# Editing a minibinder against an XRE family regulator

The starting design is a 91-residue minibinder that sits against an XRE family transcriptional regulator from Lactobacillaceae, meeting it with the binder's second, third and fourth helices. The target sequence may represent just one domain of the protein.

Target: MFIHMETNNKAETIKSWLANHRDLETQGSLAKHFGRSTTFVNLSLNKRMTTKGAESLVTEIYEYLHEKYGI

Starting design: SPNLTDEELARGAFLLVREAVRRGDLASAKAVLDYLQKNATDDVIQAVLDRIAARHGMRVLQEIVAVKPENGEPEDPEEIQARIAAVAARN

In silico complex, binder last:
Amino acid sequence: MFIHMETNNKAETIKSWLANHRDLETQGSLAKHFGRSTTFVNLSLNKRMTTKGAESLVTEIYEYLHEKYGI
Amino acid sequence: SPNLTDEELARGAFLLVREAVRRGDLASAKAVLDYLQKNATDDVIQAVLDRIAARHGMRVLQEIVAVKPENGEPEDPEEIQARIAAVAARN
């Protein structure tokens, strides 16, 4: 429960940031970086897939963007 | 899942979803995807999702995943597994 609430907030932060920084990253470039398809990243970020791997991926994307770009 | 290889699971699940979409039965398609989320690796899930998006488009895939499980009982996972195996064996 608690992890799902944090992941939802991270997913919204990621999506908002990507919308404003398309010159830096896209869902496609993140998918390539993490070895996942754009479809899998899209469904994970939109909370349509909530497996442990999908939630972990959202957290990994957030930490990557935080470390690289300071989001 | 025991008894199915990842390839059989992906092939059979995709074919069941394709048939369900063909007849307009998005609830059956959703049930197969829900089974995969509980019983398959993320690699298998990704492969099936990618094939559905390639065959039917991202909009149809979004419609399937948006189906609400409000009505009826959850489908028996053993029955879903058996259907996947049967379809995979035919193809």

The binder lies across a target helix carrying Thr39, Phe40, Asn42 and Leu43. It also reaches the loops on either side, one holding Arg36 and Ser37, the other running from Arg48 to Thr51. However plausible they seem, all the structures and binding effects here are computed, not measured. Each edit is made on the running best and compared with it.

## Q62N

In helix 4, the binder's Gln62 hydrogen-bonds to the target's Asn42. What happens if its amide sits on a shorter side chain?

Prediction: A large gain, and Q62N is carried forward. Asn62 only grazes the target's Asn42 and Leu43, and the binder's Met58 stops touching Asn42. These lost contacts do not explain the improvement.

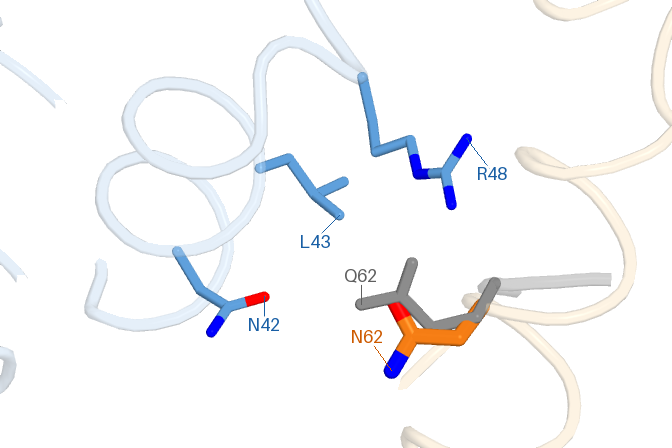
Q62N with the old side chain gray, the new one orange, and the target's Asn42, Leu43 and Arg48 blue. Each close-up shows one of several predicted models, with close polar atoms joined by dashes; the description keeps to bonds found in a majority of the models.

## Q46E

Gln46, in binder helix 3, rests against the target's Arg36, Ser37 and Phe40 and hydrogen-bonds to the Ser37 backbone. How does a negative charge fare here?

Prediction: Computed binding goes down. Glu46 keeps those contacts and adds a salt bridge to Arg36. The cost of stripping water from a partly buried charge may outweigh the new attraction.

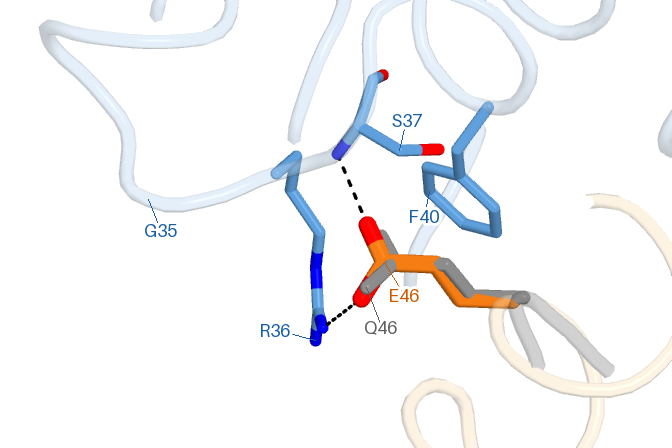
Q46E beside the target's Arg36, Ser37 and Phe40.

## Q46N

Asparagine keeps the amide with which the binder's Gln46 bonds to the target's Ser37 backbone. What does shortening do at this position?

Prediction: A large loss, with no reliable placement of the binder. The amide probably needs glutamine's reach to meet the target loop.

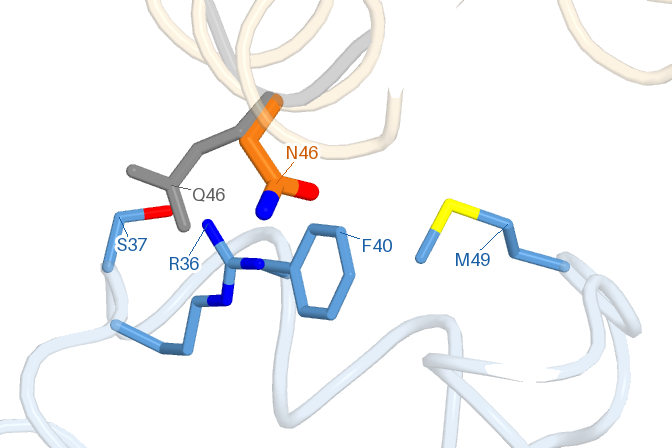
Q46N laid onto the earlier pose, near the target's Arg36, Ser37 and Phe40.

## D42W

The binder's Asp42, in helix 3, lies against the target's Phe40 and hydrogen-bonds to its Thr51. Would tryptophan suit an aromatic neighbour?

Prediction: Computed binding drops sharply, and the pose becomes uncertain. Tryptophan gives up the carboxylate that accepts the hydrogen bond, and its rings may be too bulky.

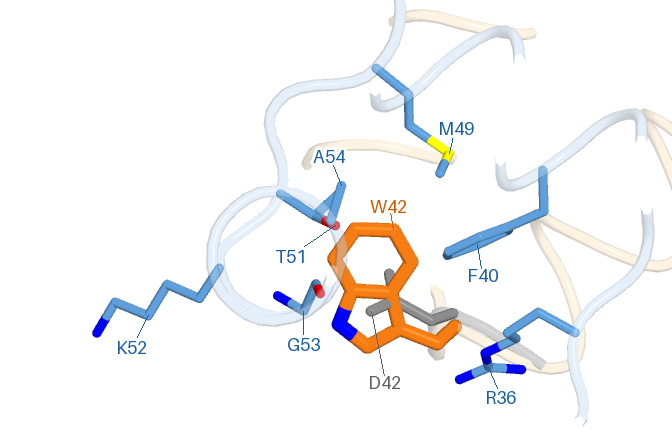
D42W overlaid on the earlier pose, with the target's Arg36, Phe40 and Thr51.

## L49A

Leu49, in binder helix 3, presses against the target's Leu43 and Met49 in the running best. What follows from trimming it to a methyl group?

Prediction: Computed binding goes up, so L49A joins Q62N in the running best. Ala49 just brushes the target's Thr39 and Leu43. Alanine favors helices, and its small size may let the surrounding surfaces settle together.

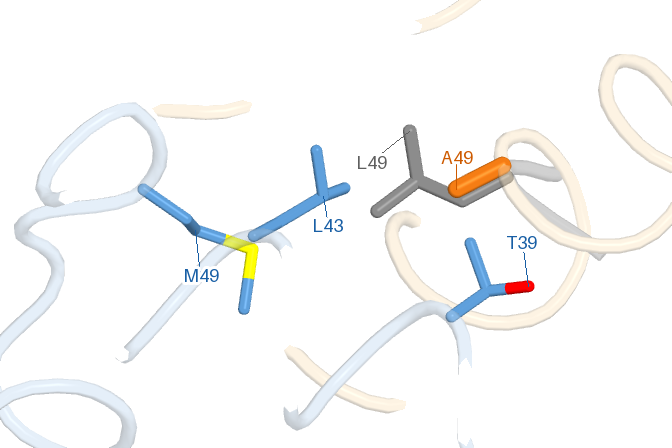
L49A facing the target's Thr39, Leu43 and Met49.

## L61R

In helix 4, the binder's Leu61 leans on the target's Leu43. How does a long, positive side chain compare?

Prediction: The result is a large loss, without a dependable pose. Arginine likely brings a poorly compensated charge into a hydrophobic contact.

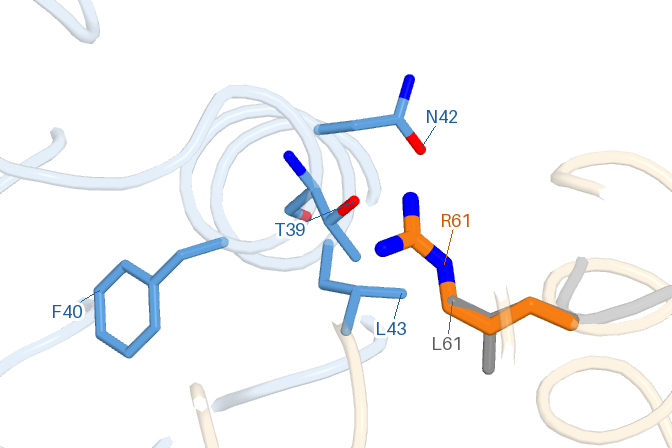
L61R placed on the earlier pose, near the target's Thr39, Phe40 and Leu43.

## A53I

Ala53, in binder helix 3, makes only glancing contact with the target's Thr39. Is there room for isoleucine?

Prediction: Computed binding falls steeply, and no trustworthy arrangement emerges. The branched side chain may crowd the target helix, so a light contact need not mean spare space.

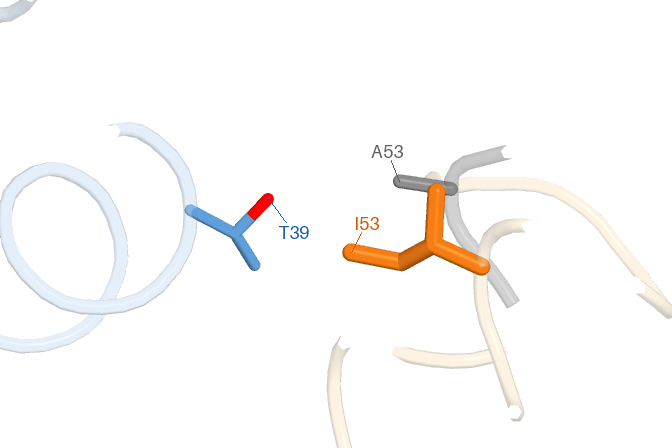
A53I next to the target's Thr39.

## D43H

The binder's Asp43, in helix 3, forms a salt bridge with the target's Arg36. Can histidine take over?

Prediction: A large loss. His43 keeps no consistent contact with the target, probably because it lacks the negative charge that attracts arginine.

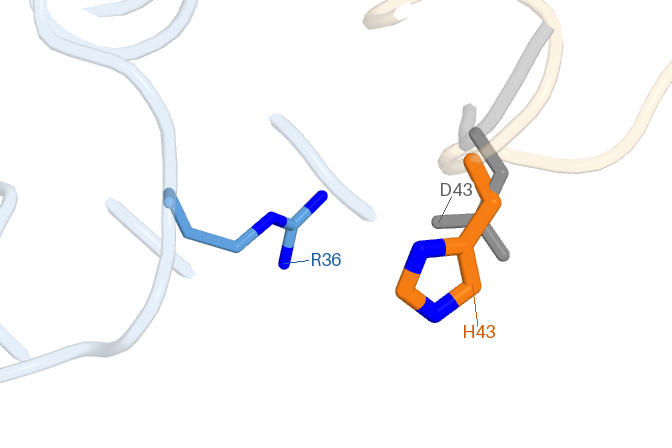
D43H with the target's Arg36.

## Q46F

The binder's Gln46 now hydrogen-bonds to the target's Arg36 as well as the Ser37 backbone, and still touches Phe40. What would an aromatic ring do here?

Prediction: Computed binding goes far down, leaving the binder's position unresolved. Phenylalanine can make neither hydrogen bond and may also be too broad.

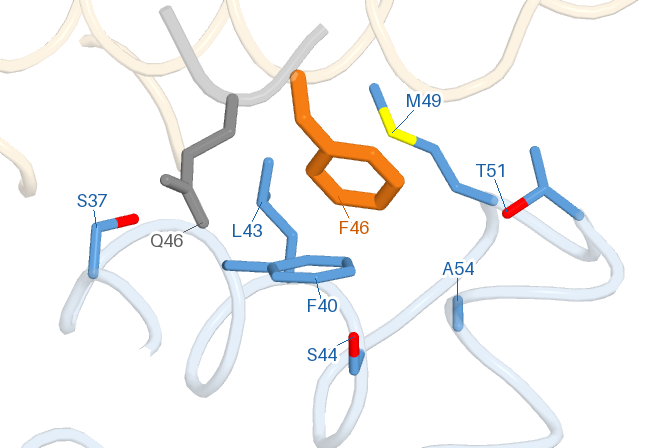
Q46F among the target's Ser37, Phe40, Leu43 and Met49.

## Q37Y

In helix 2, the binder's Gln37 lies along the target's Met49 and Thr51 and hydrogen-bonds to the Thr50 backbone. How does tyrosine fit this loop?

Prediction: A loss. Tyr37 still touches Met49 and Thr51 but bonds to the target's Arg48 backbone instead, while the binder's Ile45 loses contact with Met49. The new bond apparently does not make up for what is given away.

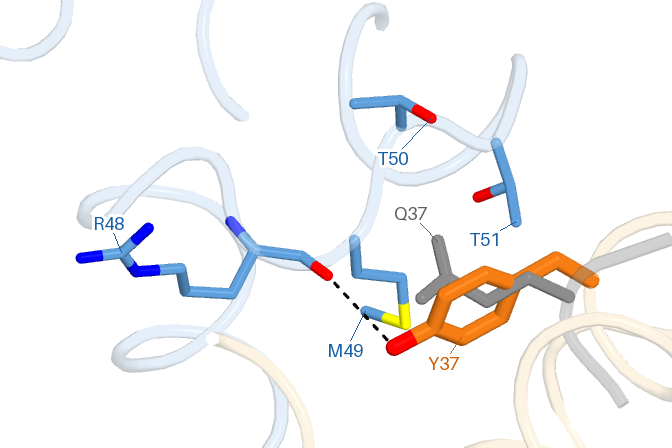
Q37Y along the target's Arg48, Met49, Thr50 and Thr51.

## Q37I

The binder's Gln37 both covers the target's Met49 and Thr51 and bonds to the backbone between them. What about purely hydrophobic isoleucine?

Prediction: Computed binding declines. Ile37 retains the packing but not the bond to Thr50, suggesting that this polar contact contributes.

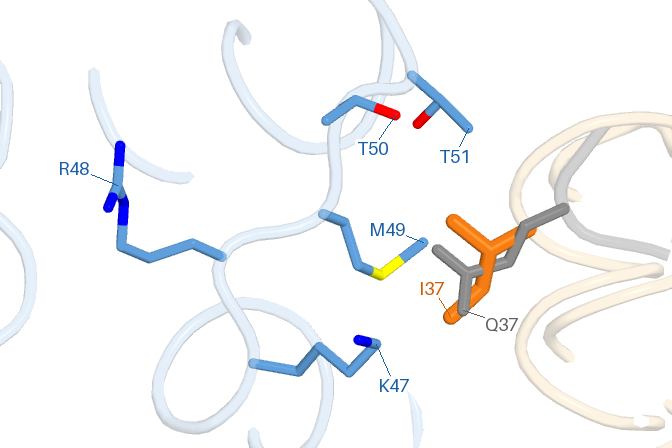
Q37I beside the target's Met49, Thr50 and Thr51.

## D42Y

Tyrosine offers a ring and a hydroxyl. Can these replace the contacts of the binder's Asp42 with the target's Phe40 and Thr51?

Prediction: This design shows a large loss and has no convincing pose. As with tryptophan, a bulky ring seems a poor substitute for a compact carboxylate.

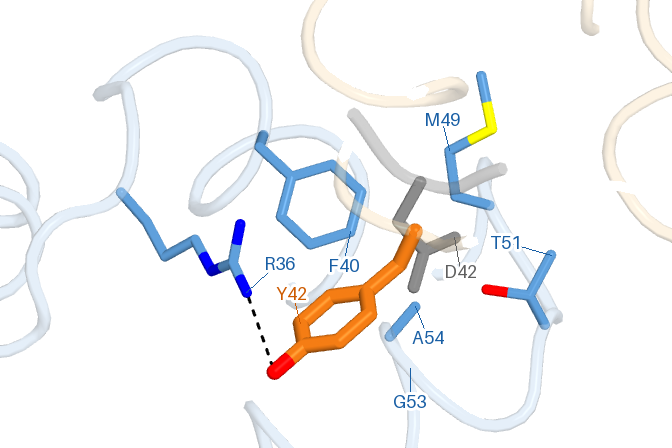
D42Y near the target's Phe40, Met49 and Thr51.

## D42K

Lysine reverses the charge where the binder's Asp42 meets the target's Phe40 and Thr51. How does the interface respond?

Prediction: Computed binding drops heavily, and the docking is uncertain. Lysine cannot accept aspartate's hydrogen bond, and the target's nearby Arg36 may repel it.

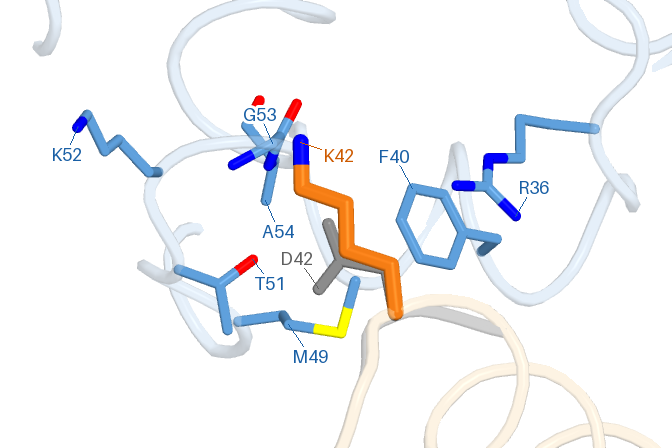
D42K set onto the earlier pose, with the target's Arg36, Phe40 and Thr51.

## D42M

Methionine is flexible and uncharged. Can it stand in for the binder's Asp42 against the target's Phe40 and Thr51?

Prediction: Another large loss without a reliable pose. Flexibility apparently cannot compensate for extra length and a missing carboxylate.

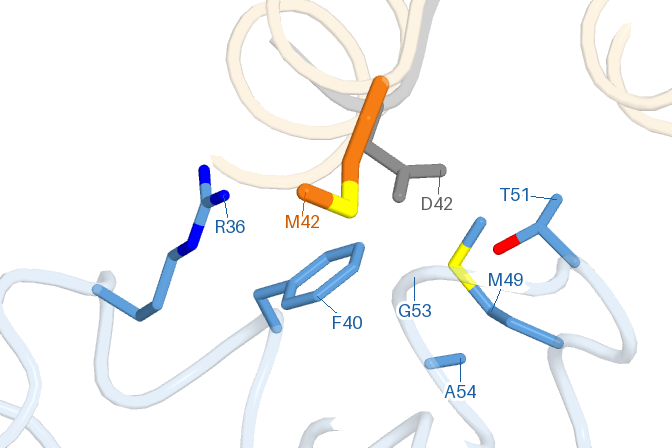
D42M beside the target's Phe40, Met49 and Thr51.

## D42E

Glutamate keeps the charge of the binder's Asp42, which touches the target's Phe40 and bonds to Thr51. What does an extra methylene change?

Prediction: Computed binding goes down sharply. Glu42 keeps both contacts, packs against the target's Thr51 and Gly53, bonds to the Gly53 backbone and forms a salt bridge with Arg36. The binder's Gln37 gains a hydrogen bond to Thr50 but stops packing against Thr51. These richer contacts do not explain the loss, though every replacement tried here is longer than aspartate, which points to fit.

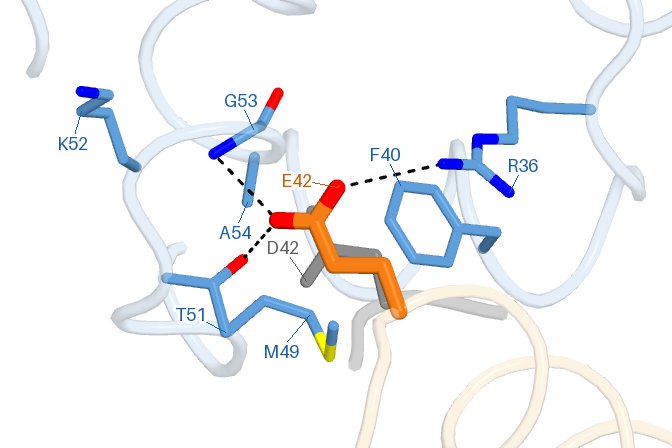
D42E among the target's Arg36, Phe40, Thr51 and Gly53.

## A49P

The binder's Ala49 lightly touches the target's Thr39 and Leu43. How does proline, also compact, behave there?

Prediction: A large loss, and the complex has no settled pose. Proline lacks the backbone NH needed for helical hydrogen bonding, so it probably distorts helix 3.

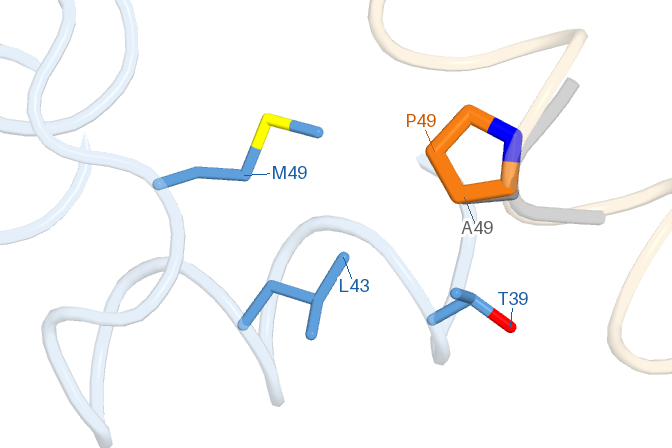
A49P opposite the target's Thr39, Leu43 and Met49.

## Q37S

Serine is polar like the binder's Gln37, which meets the target's Met49, Thr50 and Thr51. Will a small hydroxyl group serve?

Prediction: Computed binding falls a long way. Ser37 of the binder scarcely reaches Thr51. Losing both the packing and the backbone bond may explain why it fares worse than tyrosine or isoleucine.

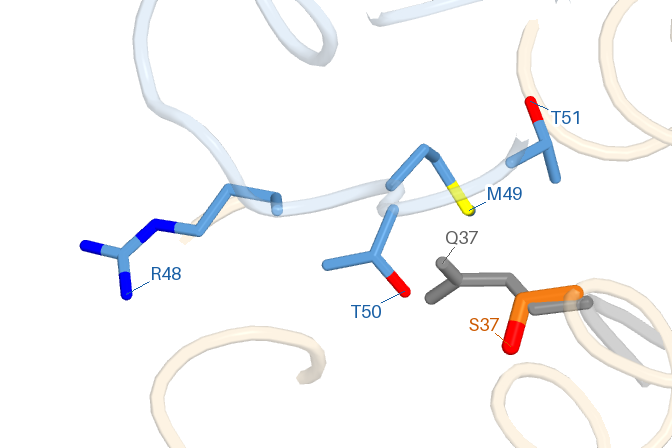
Q37S near the target's Met49, Thr50 and Thr51.

## Q46M

The binder's Gln46 touches the target's Phe40 and bonds to Arg36 and Ser37. Is methionine's similar length enough?

Prediction: The loss is large, and the binder cannot be placed with confidence. Taken together, the variants here suggest a need for both reach and a neutral, hydrogen-bonding tip.

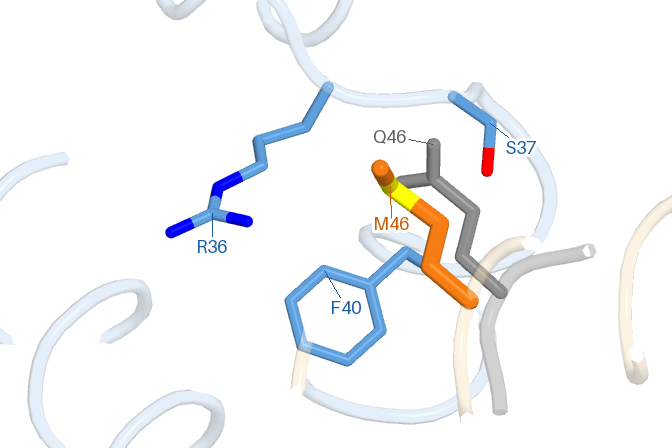
Q46M with the target's Arg36, Ser37 and Phe40.

## V65F

Val65, in binder helix 4, rests against the target's Arg48. What happens with a larger, aromatic side chain?

Prediction: A gain, and V65F is kept. Phe65 lies against both Arg48 and the target's Leu43, and the binder's Asn62 gains a hydrogen bond to Arg48. The ring probably extends the hydrophobic contact and may help position the arginine.

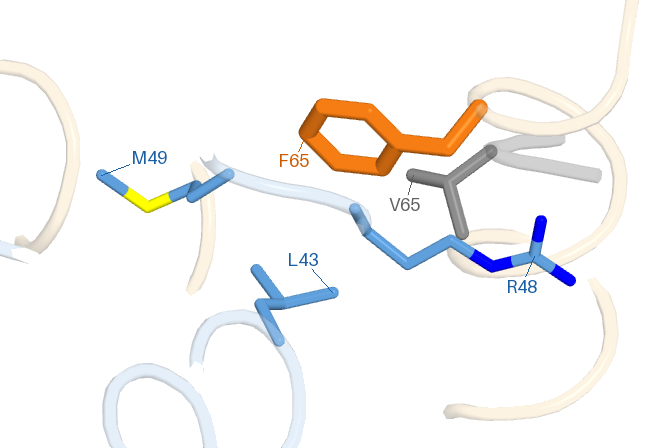
V65F beside the target's Leu43, Arg48 and Met49.

## The final design

The best design overall is Q62N+L49A+V65F. It shows a large predicted gain over the start, and its interface is modelled with confidence.

Final design: SPNLTDEELARGAFLLVREAVRRGDLASAKAVLDYLQKNATDDVIQAVADRIAARHGMRVLNEIFAVKPENGEPEDPEEIQARIAAVAARN

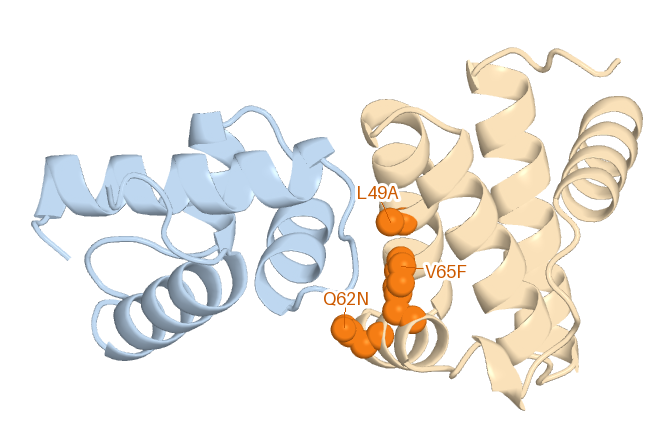
The whole final complex, with the target pale blue, the binder pale orange and the side chains changed from the start as orange spheres.

## What this target wants from a binder

The predictions favor closely fitted polar side chains on binder helix 3: Asp42 against the target's Phe40 and Thr51, Asp43 paired with Arg36, and Gln46 reaching the Ser37 backbone. In helix 2, they favor glutamine at binder position 37, which combines packing with a bond to the target's Thr50 backbone. The binder's Asp50 bonds to the target's Ser37, Ile45 touches Met49, and Met58 covers Thr39 and Asn42, but these binder positions remain untested.

Around the target's Thr39 and Leu43, the predictions favor small alanines at binder positions 49 and 53. On helix 4 they favor hydrophobic Leu61 and aromatic Phe65 against the target's Leu43, with Phe65 and the short amide of Asn62 also meeting Arg48.

They argue against longer side chains at binder position 42, losing the charge at 43, replacing glutamine at 37 or 46, proline at 49, bulk at 53 and arginine at 61. An added salt bridge or hydrogen bond does not by itself assure a predicted gain against this target.